# Designing a minibinder against cyclic pyranopterin monophosphate synthase

An isoleucine projects from a helix of cyclic pyranopterin monophosphate synthase, offering a nonpolar foothold beside the edge of a β-sheet. That surface is the target for our 85-residue minibinder. All structures and outcomes here come from computational prediction, and real binding may differ.

Target sequence: MSAHDDARTSGRLTHVRADGTAHMVDVSAKAVTSRVAVASSRLTTTAEVVDQMLEGTLPKGDALAVARVAGIMAAKRTPDLVPLCHPLPLTGVSVDLERAPDDPGAIAVRARVKTKGVTGVEMEALTAASVAALTLYDMVKALDRDAVIGPTRVEEKSGGASGDWGRGPADGLGDGGAGDSGTGDGGPGAESLGDGKDHG

Starting binder: MLTPREIHERNLREFERKIDEAQEIVDRNPDLSVEEKKRLFVETARARGIKVLSAGAFVDEDGHPWIMVQGQLGDSRLAQADRVD

Predicted starting complex, target first:
Amino acid sequence: MSAHDDARTSGRLTHVRADGTAHMVDVSAKAVTSRVAVASSRLTTTAEVVDQMLEGTLPKGDALAVARVAGIMAAKRTPDLVPLCHPLPLTGVSVDLERAPDDPGAIAVRARVKTKGVTGVEMEALTAASVAALTLYDMVKALDRDAVIGPTRVEEKSGGASGDWGRGPADGLGDGGAGDSGTGDGGPGAESLGDGKDHG
Amino acid sequence: MLTPREIHERNLREFERKIDEAQEIVDRNPDLSVEEKKRLFVETARARGIKVLSAGAFVDEDGHPWIMVQGQLGDSRLAQADRVD
């Protein structure tokens, strides 16, 4: 019984490689595997606004519940939002929203998307995290129009041909705290991309 | 010794793992109805320590059935939607 997956792979030639018998079709098509991606975003506002979000006392209602649903639905709509992304048959989407552990004035957003297929779902995870954060902004903007969305980024990918990948968090030592080993560049304006090297 | 951030990340991964286990158990029972799958998912999640805050089933715009669950483990709340056809 076919699960009625996306037609993206149905036009692809396949082959049963094992036997040389009645099969003429190249079935060396890539194995269908479970693919997972995780992306994060953040809404930074004030601790007072975050308190109201967690207590459910914002004028527009329960922002966290609304944003979770918005992120989930957005993942399913990624091809409508990102025109070069093809539809993928998602099998699960989750959105987690909570006070950021390192900033009482921020809500950390984490989206995790699963599919079965050969294509990764990092764009779907990014879309879910982005729309959840956008929804949070919409719910709080009357109280804090200076709220900031971001950063938004891929945190993990798994199940791909290149293996699993995960981002180490930057420690958030803004002034180059004691552990900063990136001083070798010294150059003005050089982007400090060392934040994936050491995770401790 | 884990920092508070590392403890939080460990707990979130444990939450995700428990949800994946519940999904796998539902997936092994394809003959169940959507309501039976929802009940099985909820029971499995609860057995693994997740506080289930709400659960529902819906049909998306393309006609596919989904289960949506909101759950809590520790201070983390998560909404999860799974397609079940």

The isoleucine is the target's Ile72, and the binder's Met68 and Ala81 rest against it. The binder's third strand pairs with the target's edge strand, from Thr91 to Val95, while its first helix lies across charged side chains on the target's sheet. Each candidate is compared with the baseline, the best design so far.

## 1. Binder position 20

Problem: Suppose we put glutamate in place of Asp20. What happens to binding?

Solution: Predicted binding stays put. Asp20, on the binder's first helix, forms salt bridges with the target's Arg112 and Lys114. Glutamate keeps the charge but, one carbon longer, only grazes Lys114. These bridges appear dispensable. The baseline stands.

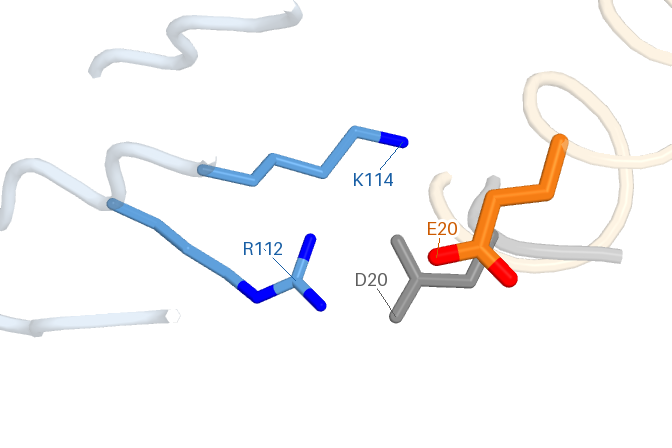
Glutamate in place of Asp20 near the target's Arg112 and Lys114, with the old side chain gray, the new one orange and target residues blue. The close-ups each come from a single predicted structure, whose polar contacts are dashed; only those that persist from model to model count as bonds in the text.

## 2. Binder positions 60 and 77

Problem: Should we expect asparagine in place of Asp60, with glycine in place of Arg77, to boost binding?

Solution: No, expect a decline. Asp60, on the binder's first strand, forms a salt bridge with the target's Lys76, which neutral asparagine cannot do. The binder's Arg77 makes only glancing contacts, but glycine could loosen the third strand, where it sits. No reliable pose emerges, and either substitution could be responsible.

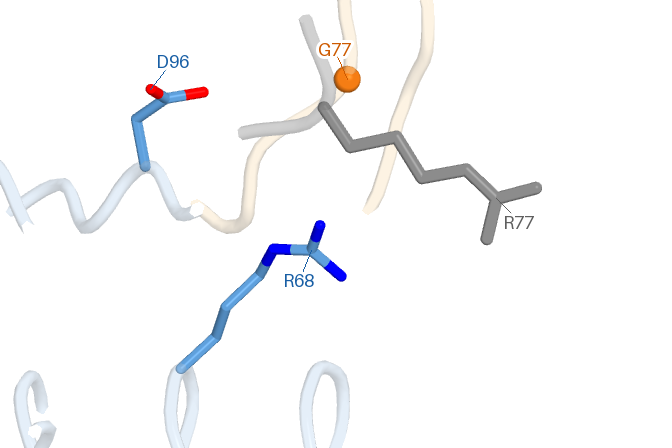
Glycine in place of binder Arg77, with the target's Arg68 and Asp96.

## 3. Binder positions 61 and 77

Problem: With tyrosine in place of Glu61 and glutamate in place of Arg77, does the binder retain, exceed or fall short of baseline binding?

Solution: It is predicted to fall short, with no dependable pose. Tyrosine removes the charge that pairs the binder's loop residue Glu61 with the target's Arg77. The binder's own Arg77 becomes an acid near the target's Asp96, which may repel it. We cannot separate the two effects.

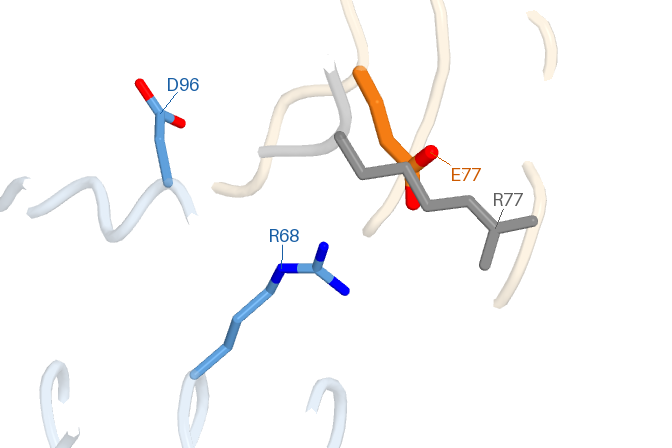
Glutamate in place of binder Arg77, with the target's Arg68 and Asp96.

## 4. Binder position 68

Problem: Is aspartate in place of Met68 enhancing, neutral or detrimental for affinity?

Solution: Strongly detrimental, by prediction. Met68 reaches from the binder's second strand to the target's Ile72. With aspartate, the binder cannot be placed with confidence. A short, charged side chain probably gives up that nonpolar contact and pays for being shielded from water.

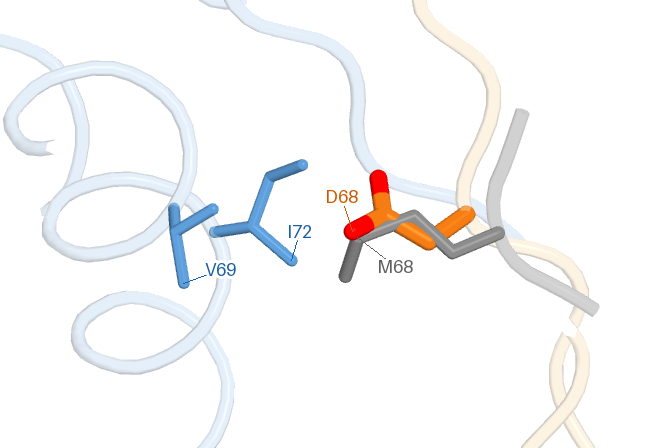
Aspartate in place of Met68, overlaid on the earlier pose, with the target's Val69 and Ile72.

## 5. Binder positions 78 and 82

Problem: How does a candidate with phenylalanine in place of Leu78 and asparagine in place of Asp82 compare with the baseline?

Solution: It probably outperforms it. Both positions lie on the binder's third strand. Leu78 touches the target's Ser94, whereas the phenylalanine lies against Asp96. Residue 82 only skims the target's Thr91 and Gly92, before and after. The broader ring or the lost charge could explain the gain. Both substitutions enter the baseline.

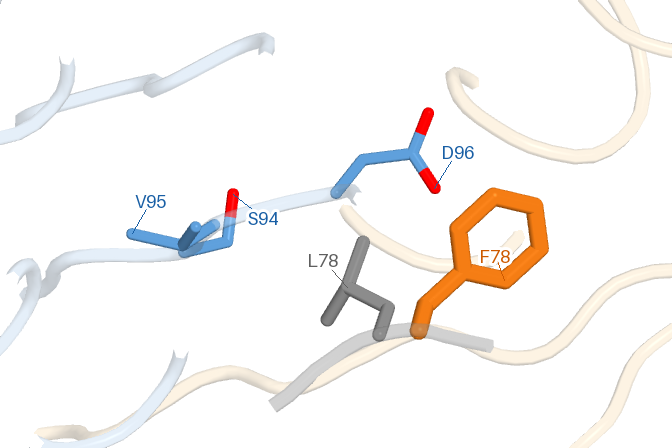
Phenylalanine in place of Leu78, with the target's Ser94, Val95 and Asp96.

## 6. Binder positions 78 and 80

Problem: What binding outcome do we expect from serine in place of Phe78 and phenylalanine in place of Gln80?

Solution: Likely comparable to the baseline. Serine trades the ring's contact with the target's Asp96 for a hydrogen bond to it. Further along the strand, Gln80 touches the target's Val93 and Ser94, while phenylalanine keeps only Ser94. This face of the strand seems tolerant, though opposite effects could be cancelling. Neither substitution is kept.

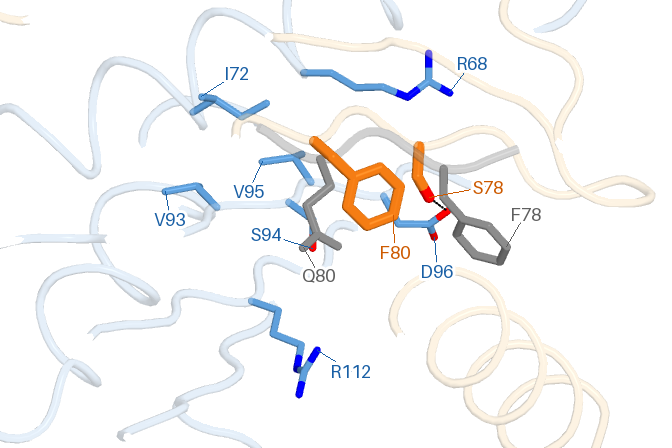
Serine in place of Phe78 and phenylalanine in place of Gln80, with target residues including Val93, Ser94 and Asp96.

## 7. Binder positions 60 and 79

Problem: We introduce serine in place of Asp60 and isoleucine in place of Ala79. What happens to binding?

Solution: Predicted binding drops sharply, and no trustworthy pose remains. Ala79 nestles against the target's Arg68 while its backbone hydrogen-bonds to Val95. Isoleucine may be too bulky to let the strands meet. Serine also cannot form a salt bridge with the target's Lys76, so the cause is uncertain.

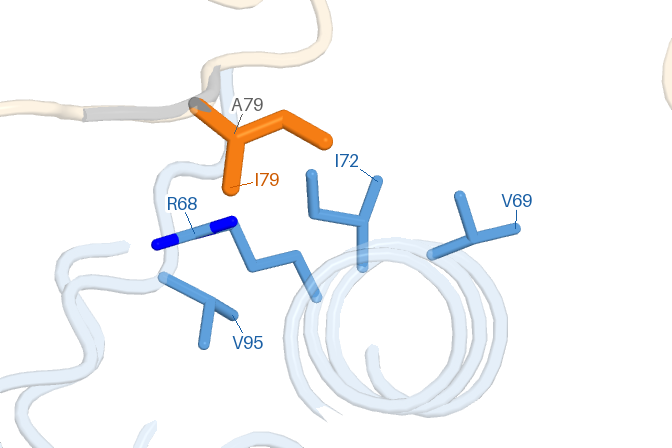
Isoleucine in place of Ala79, overlaid on the earlier pose, with the target's Arg68, Val69, Ile72 and Val95.

## 8. Binder positions 9 and 20

Problem: Should glutamine in place of Glu9 and threonine in place of Asp20 boost binding?

Solution: No, expect no change. On the first helix, Glu9 has no consistent partner, while glutamine hydrogen-bonds to the target's Glu98. Threonine gives up the salt bridges of Asp20, and the binder's Glu16 loses its bridge to the target's Arg110. Again these ion pairs seem expendable, perhaps because water competes for them. The baseline is unchanged.

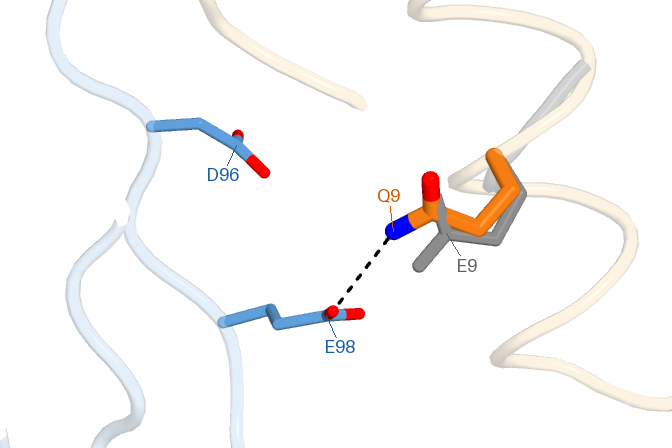
Glutamine in place of Glu9, with the old binder overlaid on the new pose, near the target's Asp96 and Glu98.

## 9. Binder positions 23 and 79

Problem: Does a candidate with methionine in place of Gln23 and valine in place of Ala79 retain, exceed or fall short of baseline binding?

Solution: It is expected to fall far short, and its pose is uncertain. Gln23, on the first helix, hardly reaches the target's Thr91, so suspicion falls on position 79. Valine, like isoleucine, branches close to the backbone and could crowd the target's Arg68. Neither is tested alone, so this remains an inference.

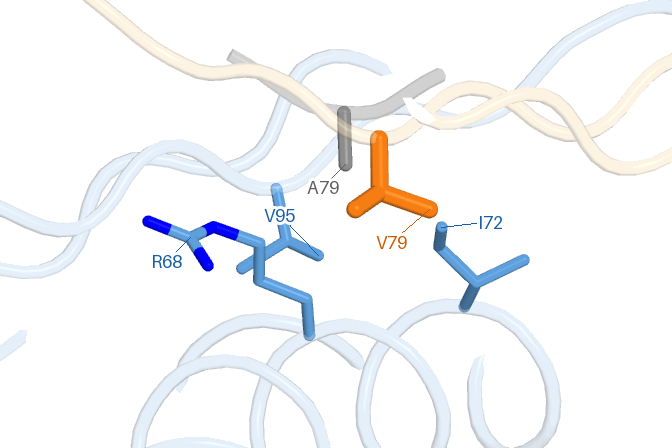
Valine in place of Ala79, with the target's Arg68, Ile72 and Val95.

## 10. Binder positions 58 and 81

Problem: How would you classify leucine in place of Phe58 with asparagine in place of Ala81: enhancing, neutral or detrimental?

Solution: The predicted effect on affinity is severely detrimental. Phe58, on the first strand, covers the target's Met73, and leucine offers less surface. Ala81 hydrogen-bonds through its backbone to the target's Val93, where a larger, polar side chain may not fit. With no credible pose, we cannot divide the blame.

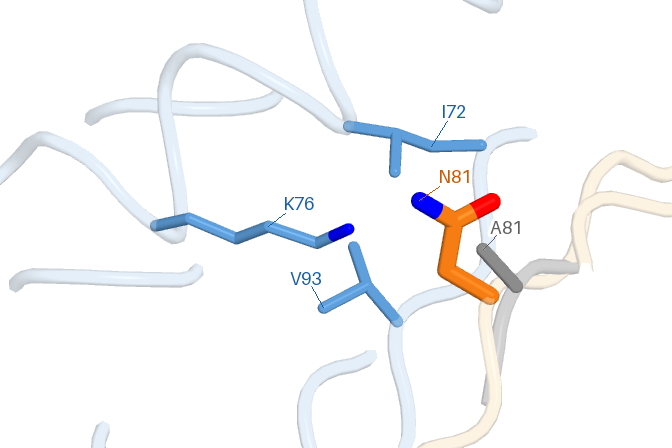
Asparagine in place of Ala81, with the target's Ile72, Lys76 and Val93.

## 11. Binder positions 48 and 80

Problem: How does the binder fare with valine in place of Arg48 and threonine in place of Gln80?

Solution: It probably outperforms the baseline by a wide margin. Position 48, on the second helix, has no lasting target contact either way. Threonine keeps the contact with the target's Ser94 but drops Val93. The pose shifts: the binder's Asp27 gains a salt bridge to the target's Lys116 and its Gln70 a hydrogen bond to Arg68, while its His8 and Leu12 leave Asp96. Threonine favors strands and may steady this one, but neither substitution is isolated. Both join the baseline.

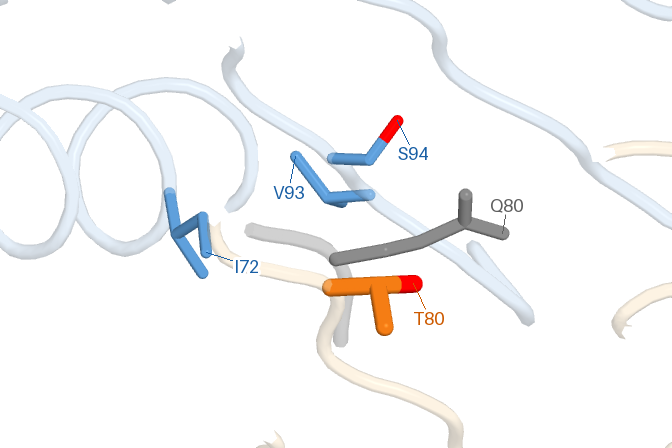
Threonine in place of Gln80, with the old binder overlaid on the new pose, beside the target's Ile72, Val93 and Ser94.

## 12. Binder position 50

Problem: What outcome do we expect from alanine in place of Ile50?

Solution: Binding is likely improved. Neither side chain at this loop position holds a contact with the target. Elsewhere, the binder's Glu9 moves away from the like-charged target Glu98, but its Glu16 approaches Asp96, and its Arg77 stops leaning on Leu64 and Arg68. The contacts do not explain the gain. Ala50 is carried forward.

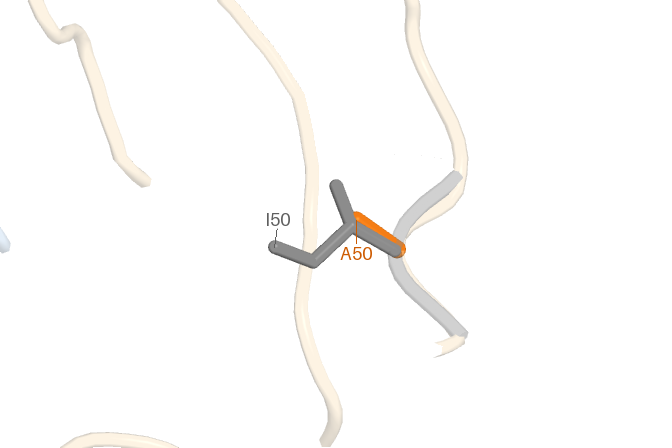
Alanine in place of Ile50, with no target residue close enough to draw.

## 13. Binder position 81

Problem: Now we put histidine in place of Ala81. What happens to binding?

Solution: Predicted binding falls steeply, leaving no convincing pose. The alanine's methyl group sits against the target's Ile72 while its backbone pairs with Val93. A ring probably cannot fit without prying the strands apart. This substitution stands alone, and it agrees with the asparagine candidate in suggesting that space is tight.

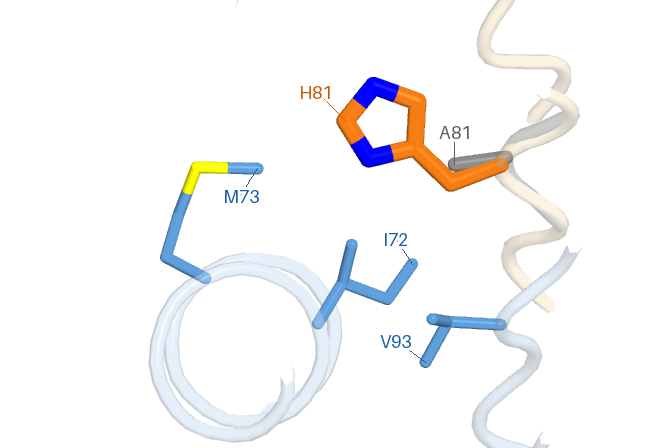
Histidine in place of Ala81, overlaid on the earlier pose, with the target's Ile72, Met73 and Val93.

## 14. Binder position 83

Problem: Should we expect serine in place of Arg83 to boost binding?

Solution: No, expect about the same. Late in the third strand, both residues touch the target's Thr91 and pair with it backbone to backbone, which needs no long side chain. The binder's Trp66 loses contact with the target's Gly92 at no evident cost. The baseline keeps arginine.

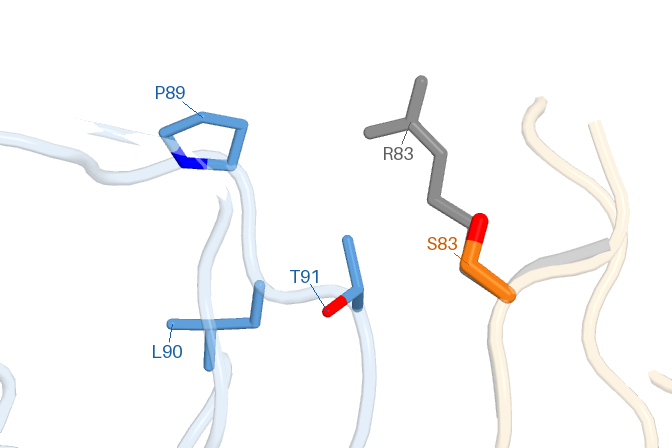
Serine in place of Arg83, with the target's Pro89, Leu90 and Thr91.

## 15. Binder positions 77 and 80

Problem: With proline in place of Arg77 and leucine in place of Thr80, is baseline binding retained, exceeded or missed?

Solution: The prediction falls well short. The binder's Arg77 now lies against the target's Leu54 and hydrogen-bonds to its backbone. Proline keeps the backbone bond to the target's Leu97 and touches Leu64 and Arg68, but loses Leu54. Leucine settles on the target's Ser94, which Thr80 only brushes. Elsewhere, the binder's Phe58 leaves Met73 and its Arg5 leaves Glu98. Either substitution may unsettle the strand.

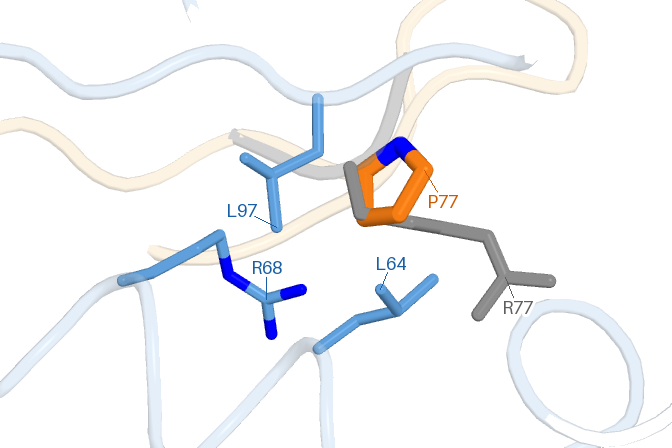
Proline in place of binder Arg77, with the old binder overlaid on the new pose, near the target's Leu64, Arg68 and Leu97.

## 16. Binder positions 8 and 77

Problem: Is tyrosine in place of His8, with alanine in place of Arg77, enhancing, neutral or detrimental?

Solution: Detrimental to predicted affinity. On the first helix, His8 hydrogen-bonds to the target's Glu98, which tyrosine merely touches. Alanine keeps the backbone bond to Leu97 and meets Arg68, but no longer reaches Leu54. The binder's Arg5 also loses the target's Glu98 and Pro101. Every candidate replacing binder Arg77 fares worse, though each carries a second substitution.

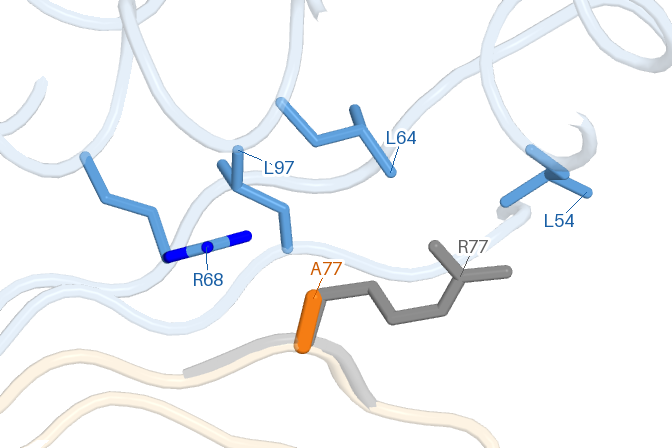
Alanine in place of binder Arg77, with the target's Leu54, Leu64, Arg68 and Leu97.

## What this target wants

The best design is candidate 12, carrying Val48, Ala50, Phe78, Thr80 and Asn82. It has a confidently modelled interface and is predicted to bind far better than the start.

Final binder: MLTPREIHERNLREFERKIDEAQEIVDRNPDLSVEEKKRLFVETARAVGAKVLSAGAFVDEDGHPWIMVQGQLGDSRFATANRVD

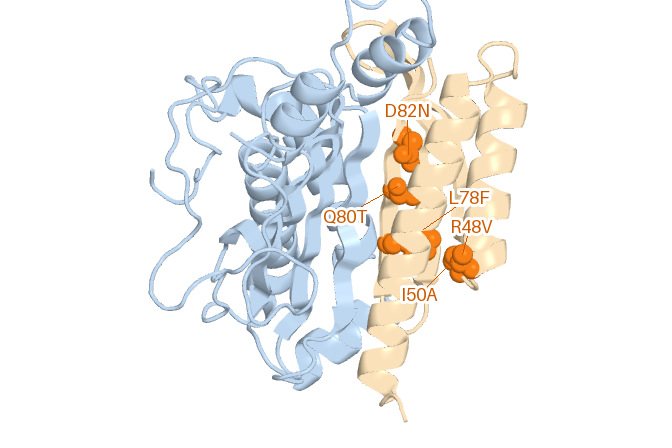
The final complex, with the target pale blue, the binder pale orange and side chains that differ from the start as orange spheres.

The predictions favor a binder strand that extends the target's sheet, with backbone bonds from positions 77, 79, 81 and 83 to the target's Leu97, Val95, Val93 and Thr91. They favor alanine at 79 and 81, against the target's Arg68 and Ile72, and nonpolar methionine at 68, also against Ile72. On evidence from paired substitutions only, they favor keeping the binder's Arg77, Phe58 and Asp60, and adopting Phe78 with Asn82 and Val48 with Thr80. Ala50 helps for reasons the contacts do not reveal.

Binder positions 20 and 83 tolerate change, so not every salt bridge or long side chain needs preserving. What the predictions most clearly disfavor is bulk beside the paired backbones and an acid against the target's Ile72.